# Side-chain swaps in a nanobody against a Perkinsus extracellular solute-binding protein

Target, an extracellular solute-binding protein from Perkinsus: MLVCPSIFHLARGRFGVMSQRSVGCCPAGTQVIYEVNVKCKDDETAKRFFGWLVNQGHVAEVMKNEGFSSAEVLMDAEDPLKLVARYVVDSMDDLEAYSSGPGVVLKKAGIEKFGDSFTATRRVLRSAHTVFK

Starting nanobody (VHH), numbered sequentially along the chain: EVQLVESGGGLVQPGRSLTLSCAASGFTFSDYVMGWYRQAPGKQRELVAAIGSSIAYYADSVKGRFTISRDNAKNSIYLQMNSLRPEDTALYYCAAHPPYTNDDYWGQGTQVTVSS

Structure prediction before any mutation:
């Protein structure tokens, strides 16, 4: 199995200096997409859950963890009871470190606040290829 | 059937040590984040410590005094509690956190009482 070299751009500002980020062909530094898929019992819960994610700072608190680079809060286009918190994480190691500690604390906070009025599932995807216009 | 059985609770004097154990069955143990929680009278249940494959997390109130560990060969987790204080008095629960859902499993709890 060939090992692809990592190519680092020298650090540049947002306007074109070389980046230290790896741009190699090896999947080992590949970003990870972490999705928390929420189904709420009713409209009141969905409104409260959205407010907790965004206005009360739950997503912002998750983003304080090492390796979390961006997040989206998404609402299902057809089912107003379905929400998604979608995070981009720099590596599987960063996600594992989160999941083994801080993630348990933050999950518990949601369960304490909402009880059995919602369910959640989680999905982890590796970013394999990205295209920009 | 998932089962979690705690043991090792008891009455101890402040400053002493106690070890809690939790034996698990009915799931692929190594895939789960395992945790110890506690609930004092009149208080909400709070996370004390959690452990994934190798990384442990501790509540600020117990850091440096408590150590969580797991033994995957025995399907067990442990909580070593040193330098116990009266505010550590609580019912302690073992929990198993599934990797992909919120459907946590809970033991029945073991009482720890720290009193002179």
């Amino acid at each position: 199995m060939l090992v692809c070299p990592s190519i680092f751009h020298l650090a540049r500002g947002r306007f074109g200096v070389m980046s230290q980020r790896s741009v190699g062909c090896c999947p080992a530094g590949t970003q990870v997409i972490y999705e928390v898929n929420v189904k709420c019992k009713d409209d009141e819960t969905a409104k409260r859950f959205f407010g907790w994610l965004v206005n009360q700072g739950h997503v912002a608190e998750v983003m304080k963890n090492e390796g979390f680079s961006s997040a989206e809060v998404l609402m299902d286009a057809e089912d107003p009871l379905k929400l998604v918190a979608r995070y981009v994480v720099d590596s599987m190691d960063d996600l594992e470190a989160y999941s083994s500690g801080p993630g348990v604390v933050l999950k518990k906070a949601g369960i304490e606040k909402f009880g059995d009025s919602f369910t959640a599932t989680r999905r982890v995807l590796r970013s394999a290829h990205t295209v920009f216009k | 059937e998932v089962q979690l059985v705690e043991s090792g609770g008891g009455l101890v004097q402040p400053g002493r040590s106690l070890t809690l154990s939790c034996a698990a069955s009915g799931f692929t143990f190594s895939d789960y984040v395992m945790g110890w929680y506690r609930q004092a009278p009149g208080k909400q249940r709070e996370l004390v410590a959690a452990i994934g494959s190798s990384i442990a997390y501790y509540a600020d109130s117990v850091k440096g005094r408590f150590t969580i560990s797991r033994d995957n060969a025995k399907n067990s987790i442990y909580l070593q509690m040193n330098s116990l204080r009266p505010e550590d008095t609580a019912l302690y629960y073992c929990a198993a956190h599934p990797p992909y859902t919120n459907d946590d499993y809970w033991g029945q709890g073991t009482q720890v009482t720290v009193s002179s």

All structures and binding outcomes described here were predicted by computation, and none was measured in an assay.

1. The paired swaps Y100W and D104Y, in the binder's CDR3, ranked lower than the starting design. They enlarged one aromatic side chain and replaced a carboxylate with a phenol. Neither design could be placed reliably on the target, so no contacts explained the result.

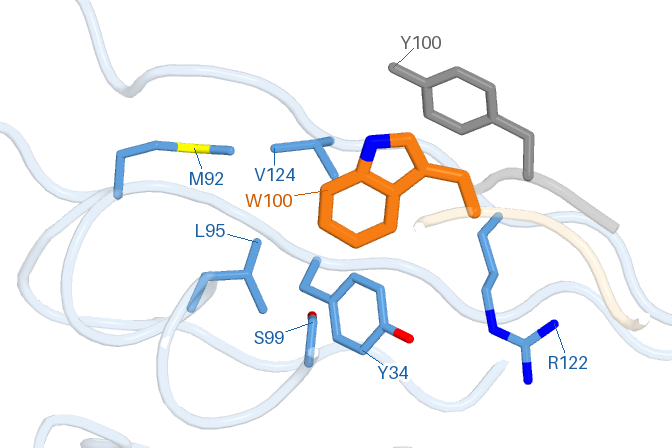
Y100W near target Tyr34, Met92, Leu95, Ser99, Arg122 and Val124, with the old side chain gray, the new one orange and target residues blue, as in all close-ups. Only one of the repeated predictions is pictured each time, with dashes for its possible hydrogen bonds; the description keeps to bonds found in a majority of the models.

2. With N102Y in CDR3, predicted binding was reduced relative to the start. A small polar amide gave way to a bulky ring, but the binding geometry remained too uncertain to show why this mattered.

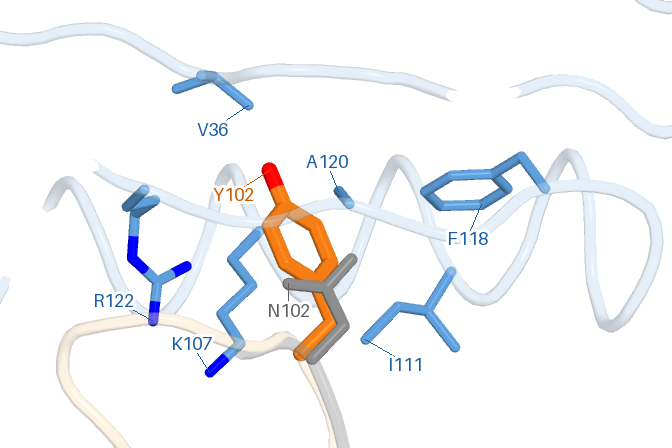
N102Y with target Val36, Lys107, Ile111, Phe118, Ala120 and Arg122.

3. The CDR2 swap I51V left predicted binding essentially unchanged and was not kept. It removed one carbon while preserving a branched hydrophobic side chain. No dependable contacts could be assigned to either residue.

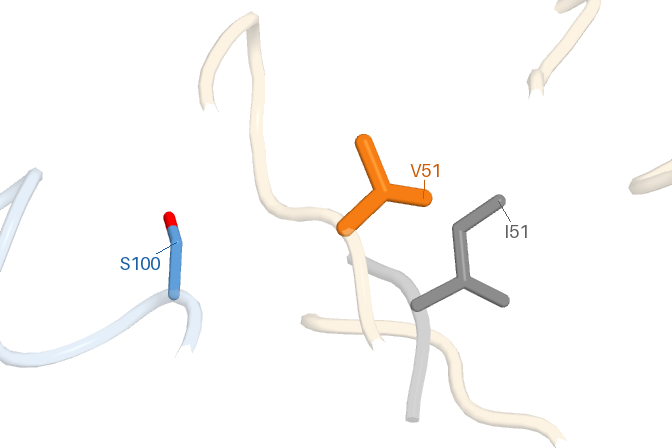
I51V with target Ser100.

4. The N102I variant ranked worse than the start. Isoleucine is closer to asparagine in size than tyrosine is, but its side chain cannot form hydrogen bonds. Together with N102Y, this suggested a preference for a small polar residue at this CDR3 position, although no reliable complex was available to support the idea.

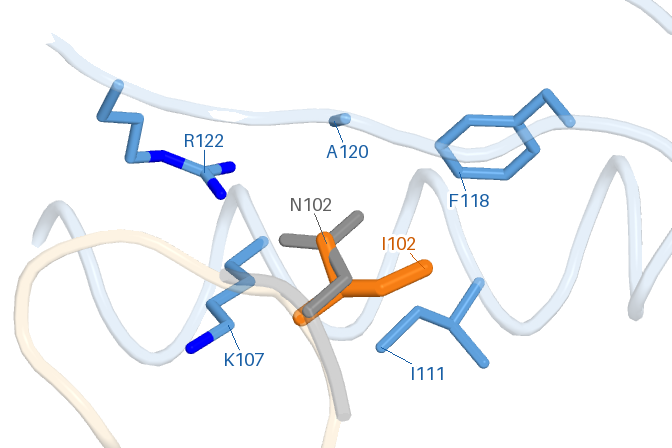
N102I among target Lys107, Ile111, Phe118, Ala120 and Arg122.

5. Y57A, in CDR2, reduced predicted binding, and the starting design remained the running best. The swap cut an aromatic side chain back to a methyl group. It may have removed useful packing surface, but the binder's placement was uncertain both before and after.

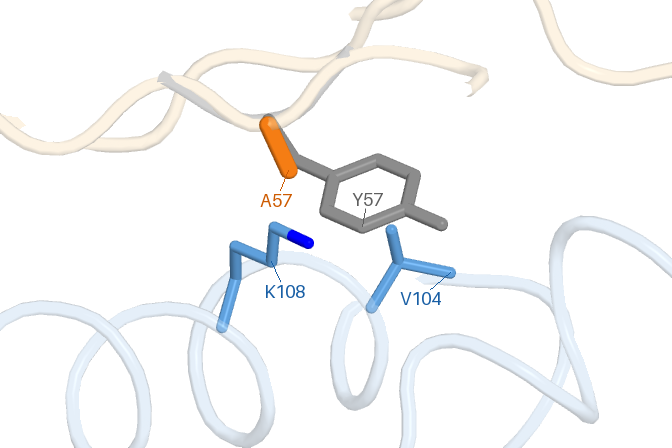
Y57A with target Val104 and Lys108, the old binder superposed on the new pose.

6. The CDR2 swap S54K ranked higher than the start and gave a new running best. The binder now adopted a credible pose, in which Lys54 formed a salt bridge with target Asp93 and a backbone hydrogen bond to target Glu96. Lysine's length and positive charge probably suited this acidic stretch of helix better than the short, neutral serine had.

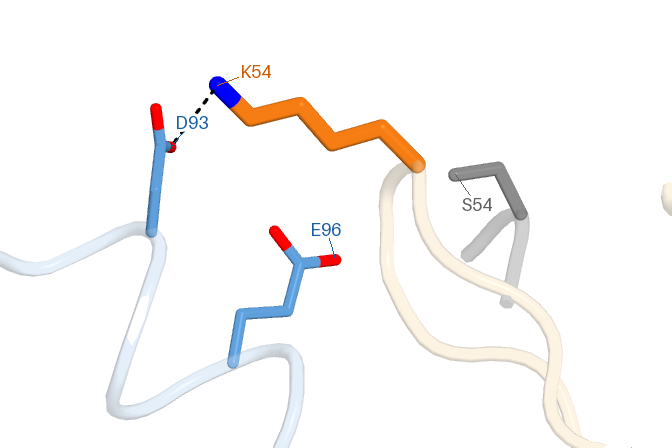
S54K beside target Asp93 and Glu96.

7. G52P, also in CDR2, was predicted to destabilize the complex severely relative to the S54K design. Binder Gly52 had only grazed target Glu96 and Ser100, yet the proline variant had no well-defined pose. Proline restricts the backbone and adds a ring where glycine has no side chain, so a distorted or crowded loop seemed a likelier cause than the loss of those faint contacts.

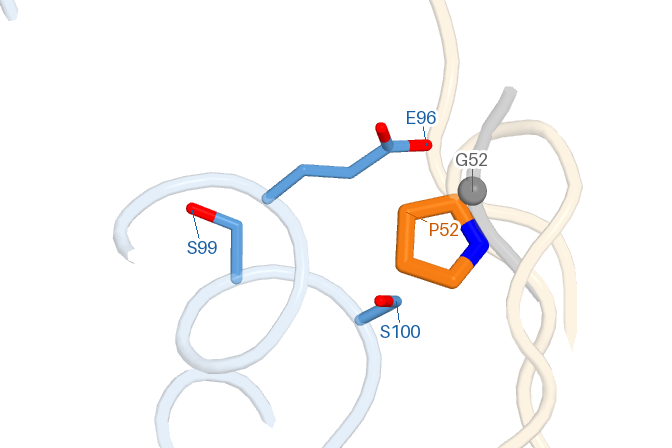
G52P with target Glu96, Ser99 and Ser100, the variant superposed on the earlier design's pose.

8. With I55A in CDR2, the modelled interface improved, and the swap was carried forward alongside S54K. Binder Ile55 had rested against target Glu96 and Ala97 and made a backbone hydrogen bond to Ser100, whereas Ala55 only brushed Ala97 and Ser100. Framework Leu47 also lost its contact with target Val104. These losses did not explain the gain, although a bulky hydrophobic group may have been awkward beside this largely polar surface.

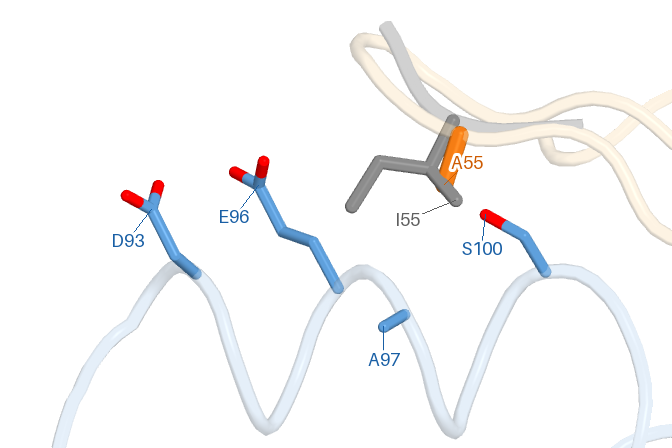
I55A with target Asp93, Glu96, Ala97 and Ser100.

9. Y57W in CDR2 and Y100L in CDR3 together improved predicted binding, and both entered the running best. Binder Trp57 lay against target Gly101, Pro102 and Val105, as the tyrosine had, perhaps covering them more fully with its larger ring system. Binder Leu100 kept the main-chain hydrogen bond with target Arg122 and added packing against that residue. Framework Leu47 also regained its contact with target Val104. Neither swap was tested alone, so neither could be credited separately.

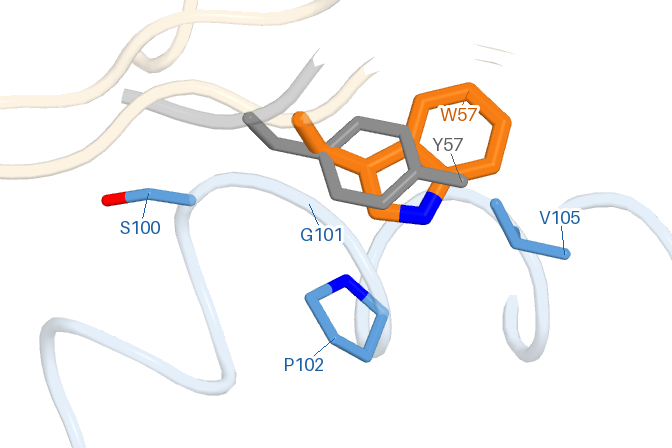
Y57W with target Ser100, Gly101, Pro102 and Val105.

10. The CDR3 swap D104N ranked far lower than the running best. Binder Asp104 had formed salt bridges with target Lys107 and Lys108, but Asn104 made only a hydrogen bond to Lys107. Binder His97 also lost its hydrogen bond to that lysine. Because asparagine nearly matches aspartate in shape, the result pointed to negative charge as the important property here.

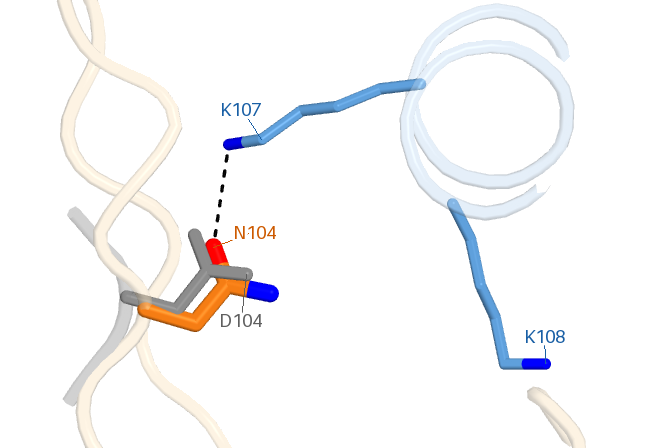
D104N beside target Lys107 and Lys108.

11. When K54R and W57N were combined in CDR2, predicted binding was greatly reduced. In the running best, Lys54 paired with target Asp93 and Trp57 covered target Gly101, Pro102 and Val105, whereas the variant could not be positioned with confidence. Arginine retained the positive charge, which made the loss of the aromatic ring the more plausible cause, but the two effects were not separated.

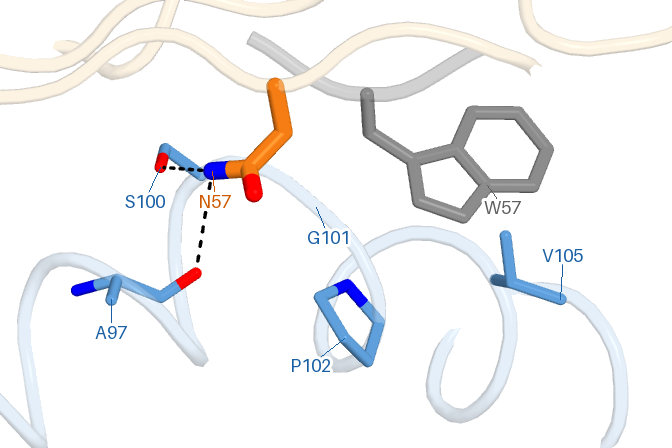
W57N with target Ala97, Ser100, Gly101, Pro102 and Val105.

12. The single swap W57M ranked far worse than the running best. It removed the ring that had lain on target Gly101, Pro102 and Val105, and no reliable pose remained. Methionine is hydrophobic but narrow and flexible. Taken with Y57A, this suggested that binder position 57 needed a broad aromatic face and that hydrophobicity alone was insufficient.

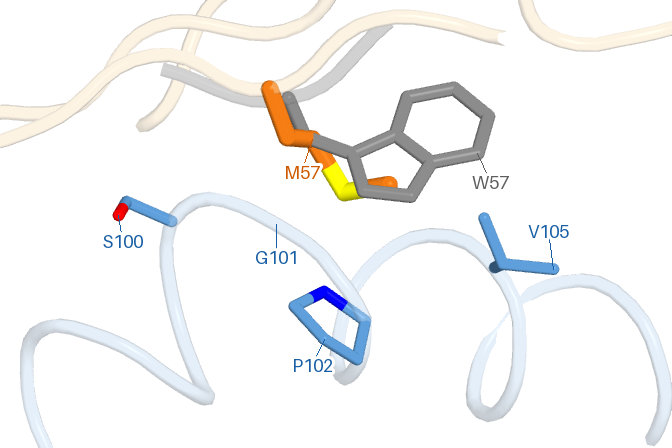
W57M with target Ser100, Gly101, Pro102 and Val105.

13. V33E, in CDR1, was predicted to destabilize the complex strongly. Binder Val33 had sat against target Ser100 and Val104, and with glutamate the binding geometry became uncertain. A longer, charged side chain probably fitted poorly against these residues, neither of which offered a compensating positive charge.

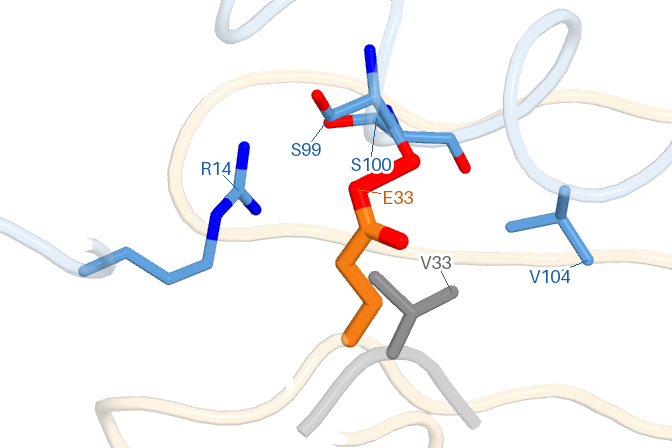
V33E with target Arg14, Ser99, Ser100 and Val104.

14. With V33T in CDR1 and D104Y in CDR3, the modelled interface deteriorated, and neither swap was kept. Binder Thr33 still touched target Ser100 but no longer met Val104. Binder Tyr104 gave up the salt bridges for packing against target Lys107, Lys108 and Ile111 and a hydrogen bond to the backbone of target Val104. Target Lys107 gained a backbone hydrogen bond from binder Thr101 but lost its bond with binder His97. The added contacts apparently did not make up for the lost charge pairing, in line with D104N, although V33T may also have contributed.

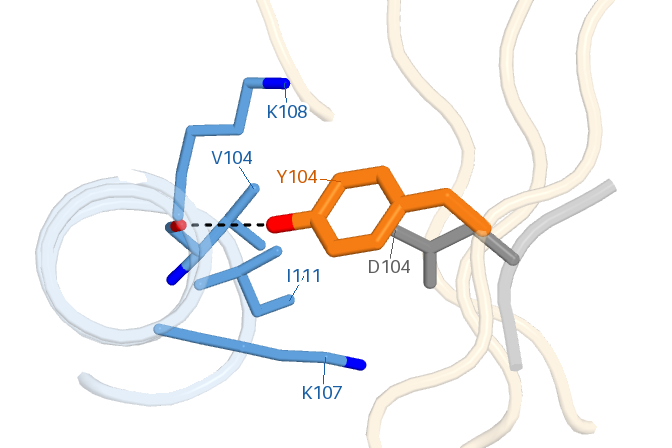
D104Y with target Val104, Lys107, Lys108 and Ile111.

15. The CDR2 swap A55D ranked higher and was added to the running best. Where binder Ala55 had made only glancing contact with target Ala97 and Ser100, Asp55 packed against Ala97. Elsewhere, framework Tyr37 lost its contact with target Lys108. The new carboxylate formed no salt bridge, so the contacts explained the gain only in part. Aspartate may have offered more reach than alanine without the hydrophobic bulk of isoleucine.

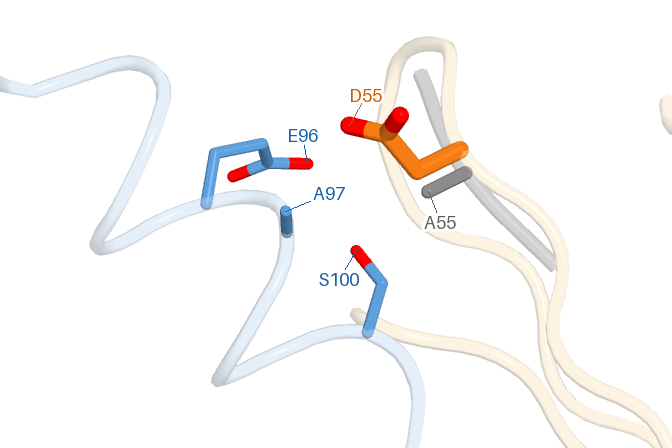
A55D with target Glu96, Ala97 and Ser100.

16. N102D, in CDR3, reduced predicted binding relative to the new running best. Both side chains lay against target Lys107 and Ile111, and the hydrogen bond from binder Asn102 to target Arg122 became a salt bridge. These contacts did not account for the decline. One possibility was that stripping water from a carboxylate beside Ile111 cost more than the charge pair returned.

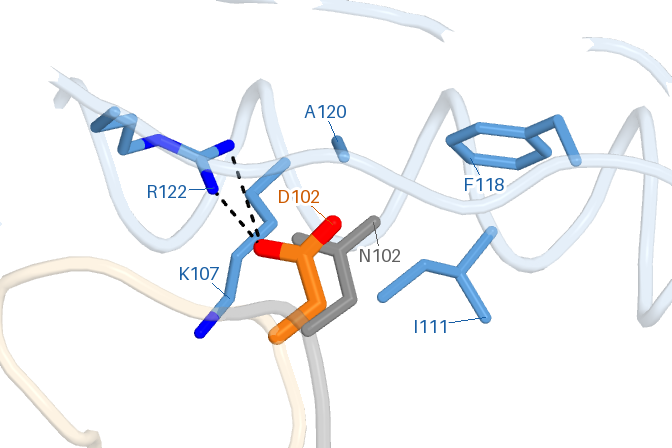
N102D among target Lys107, Ile111, Phe118, Ala120 and Arg122.

The best design overall was variant 15, which differed from the start by S54K, I55D, Y57W and Y100L. It ranked far higher than the starting nanobody, and its interface was predicted with moderate confidence.

Final sequence: EVQLVESGGGLVQPGRSLTLSCAASGFTFSDYVMGWYRQAPGKQRELVAAIGSKDAWYADSVKGRFTISRDNAKNSIYLQMNSLRPEDTALYYCAAHPPLTNDDYWGQGTQVTVSS

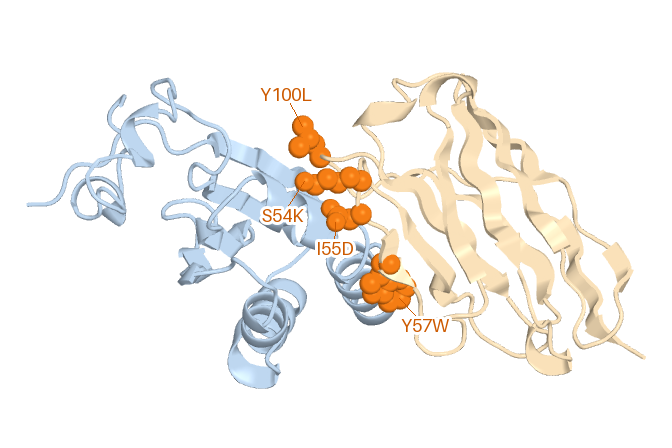
The final complex, with the target pale blue, the binder pale orange and the side chains that differ from the start shown as orange spheres.

The predictions favored a binder that matched two oppositely charged sites on the target and covered the nonpolar surface between them. Binder Lys54 paired with target Asp93, while binder Asp104 engaged target Lys107 and Lys108, with binder His97 also hydrogen-bonded to Lys107. Between these sites, position 57 called for a broad aromatic side chain over target Gly101, Pro102 and Val105, tryptophan in the best design. The binder's small, nonpolar Val33 met target Ser100, and its Leu47 and His97 met target Val104.

Around this core, the favored design placed aspartate at 55 against target Ala97 and leucine at 100 against target Arg122, although the leucine's own contribution was not isolated. At 102, a neutral asparagine that hydrogen-bonded to target Arg122 was preferred over tyrosine, isoleucine and aspartate. The predictions argued against removing the charge at binder position 104, losing the ring at 57, or introducing glutamate at 33 or proline at 52. They also cautioned against judging a swap by its contacts alone, since extra packing or a new salt bridge did not always improve predicted binding.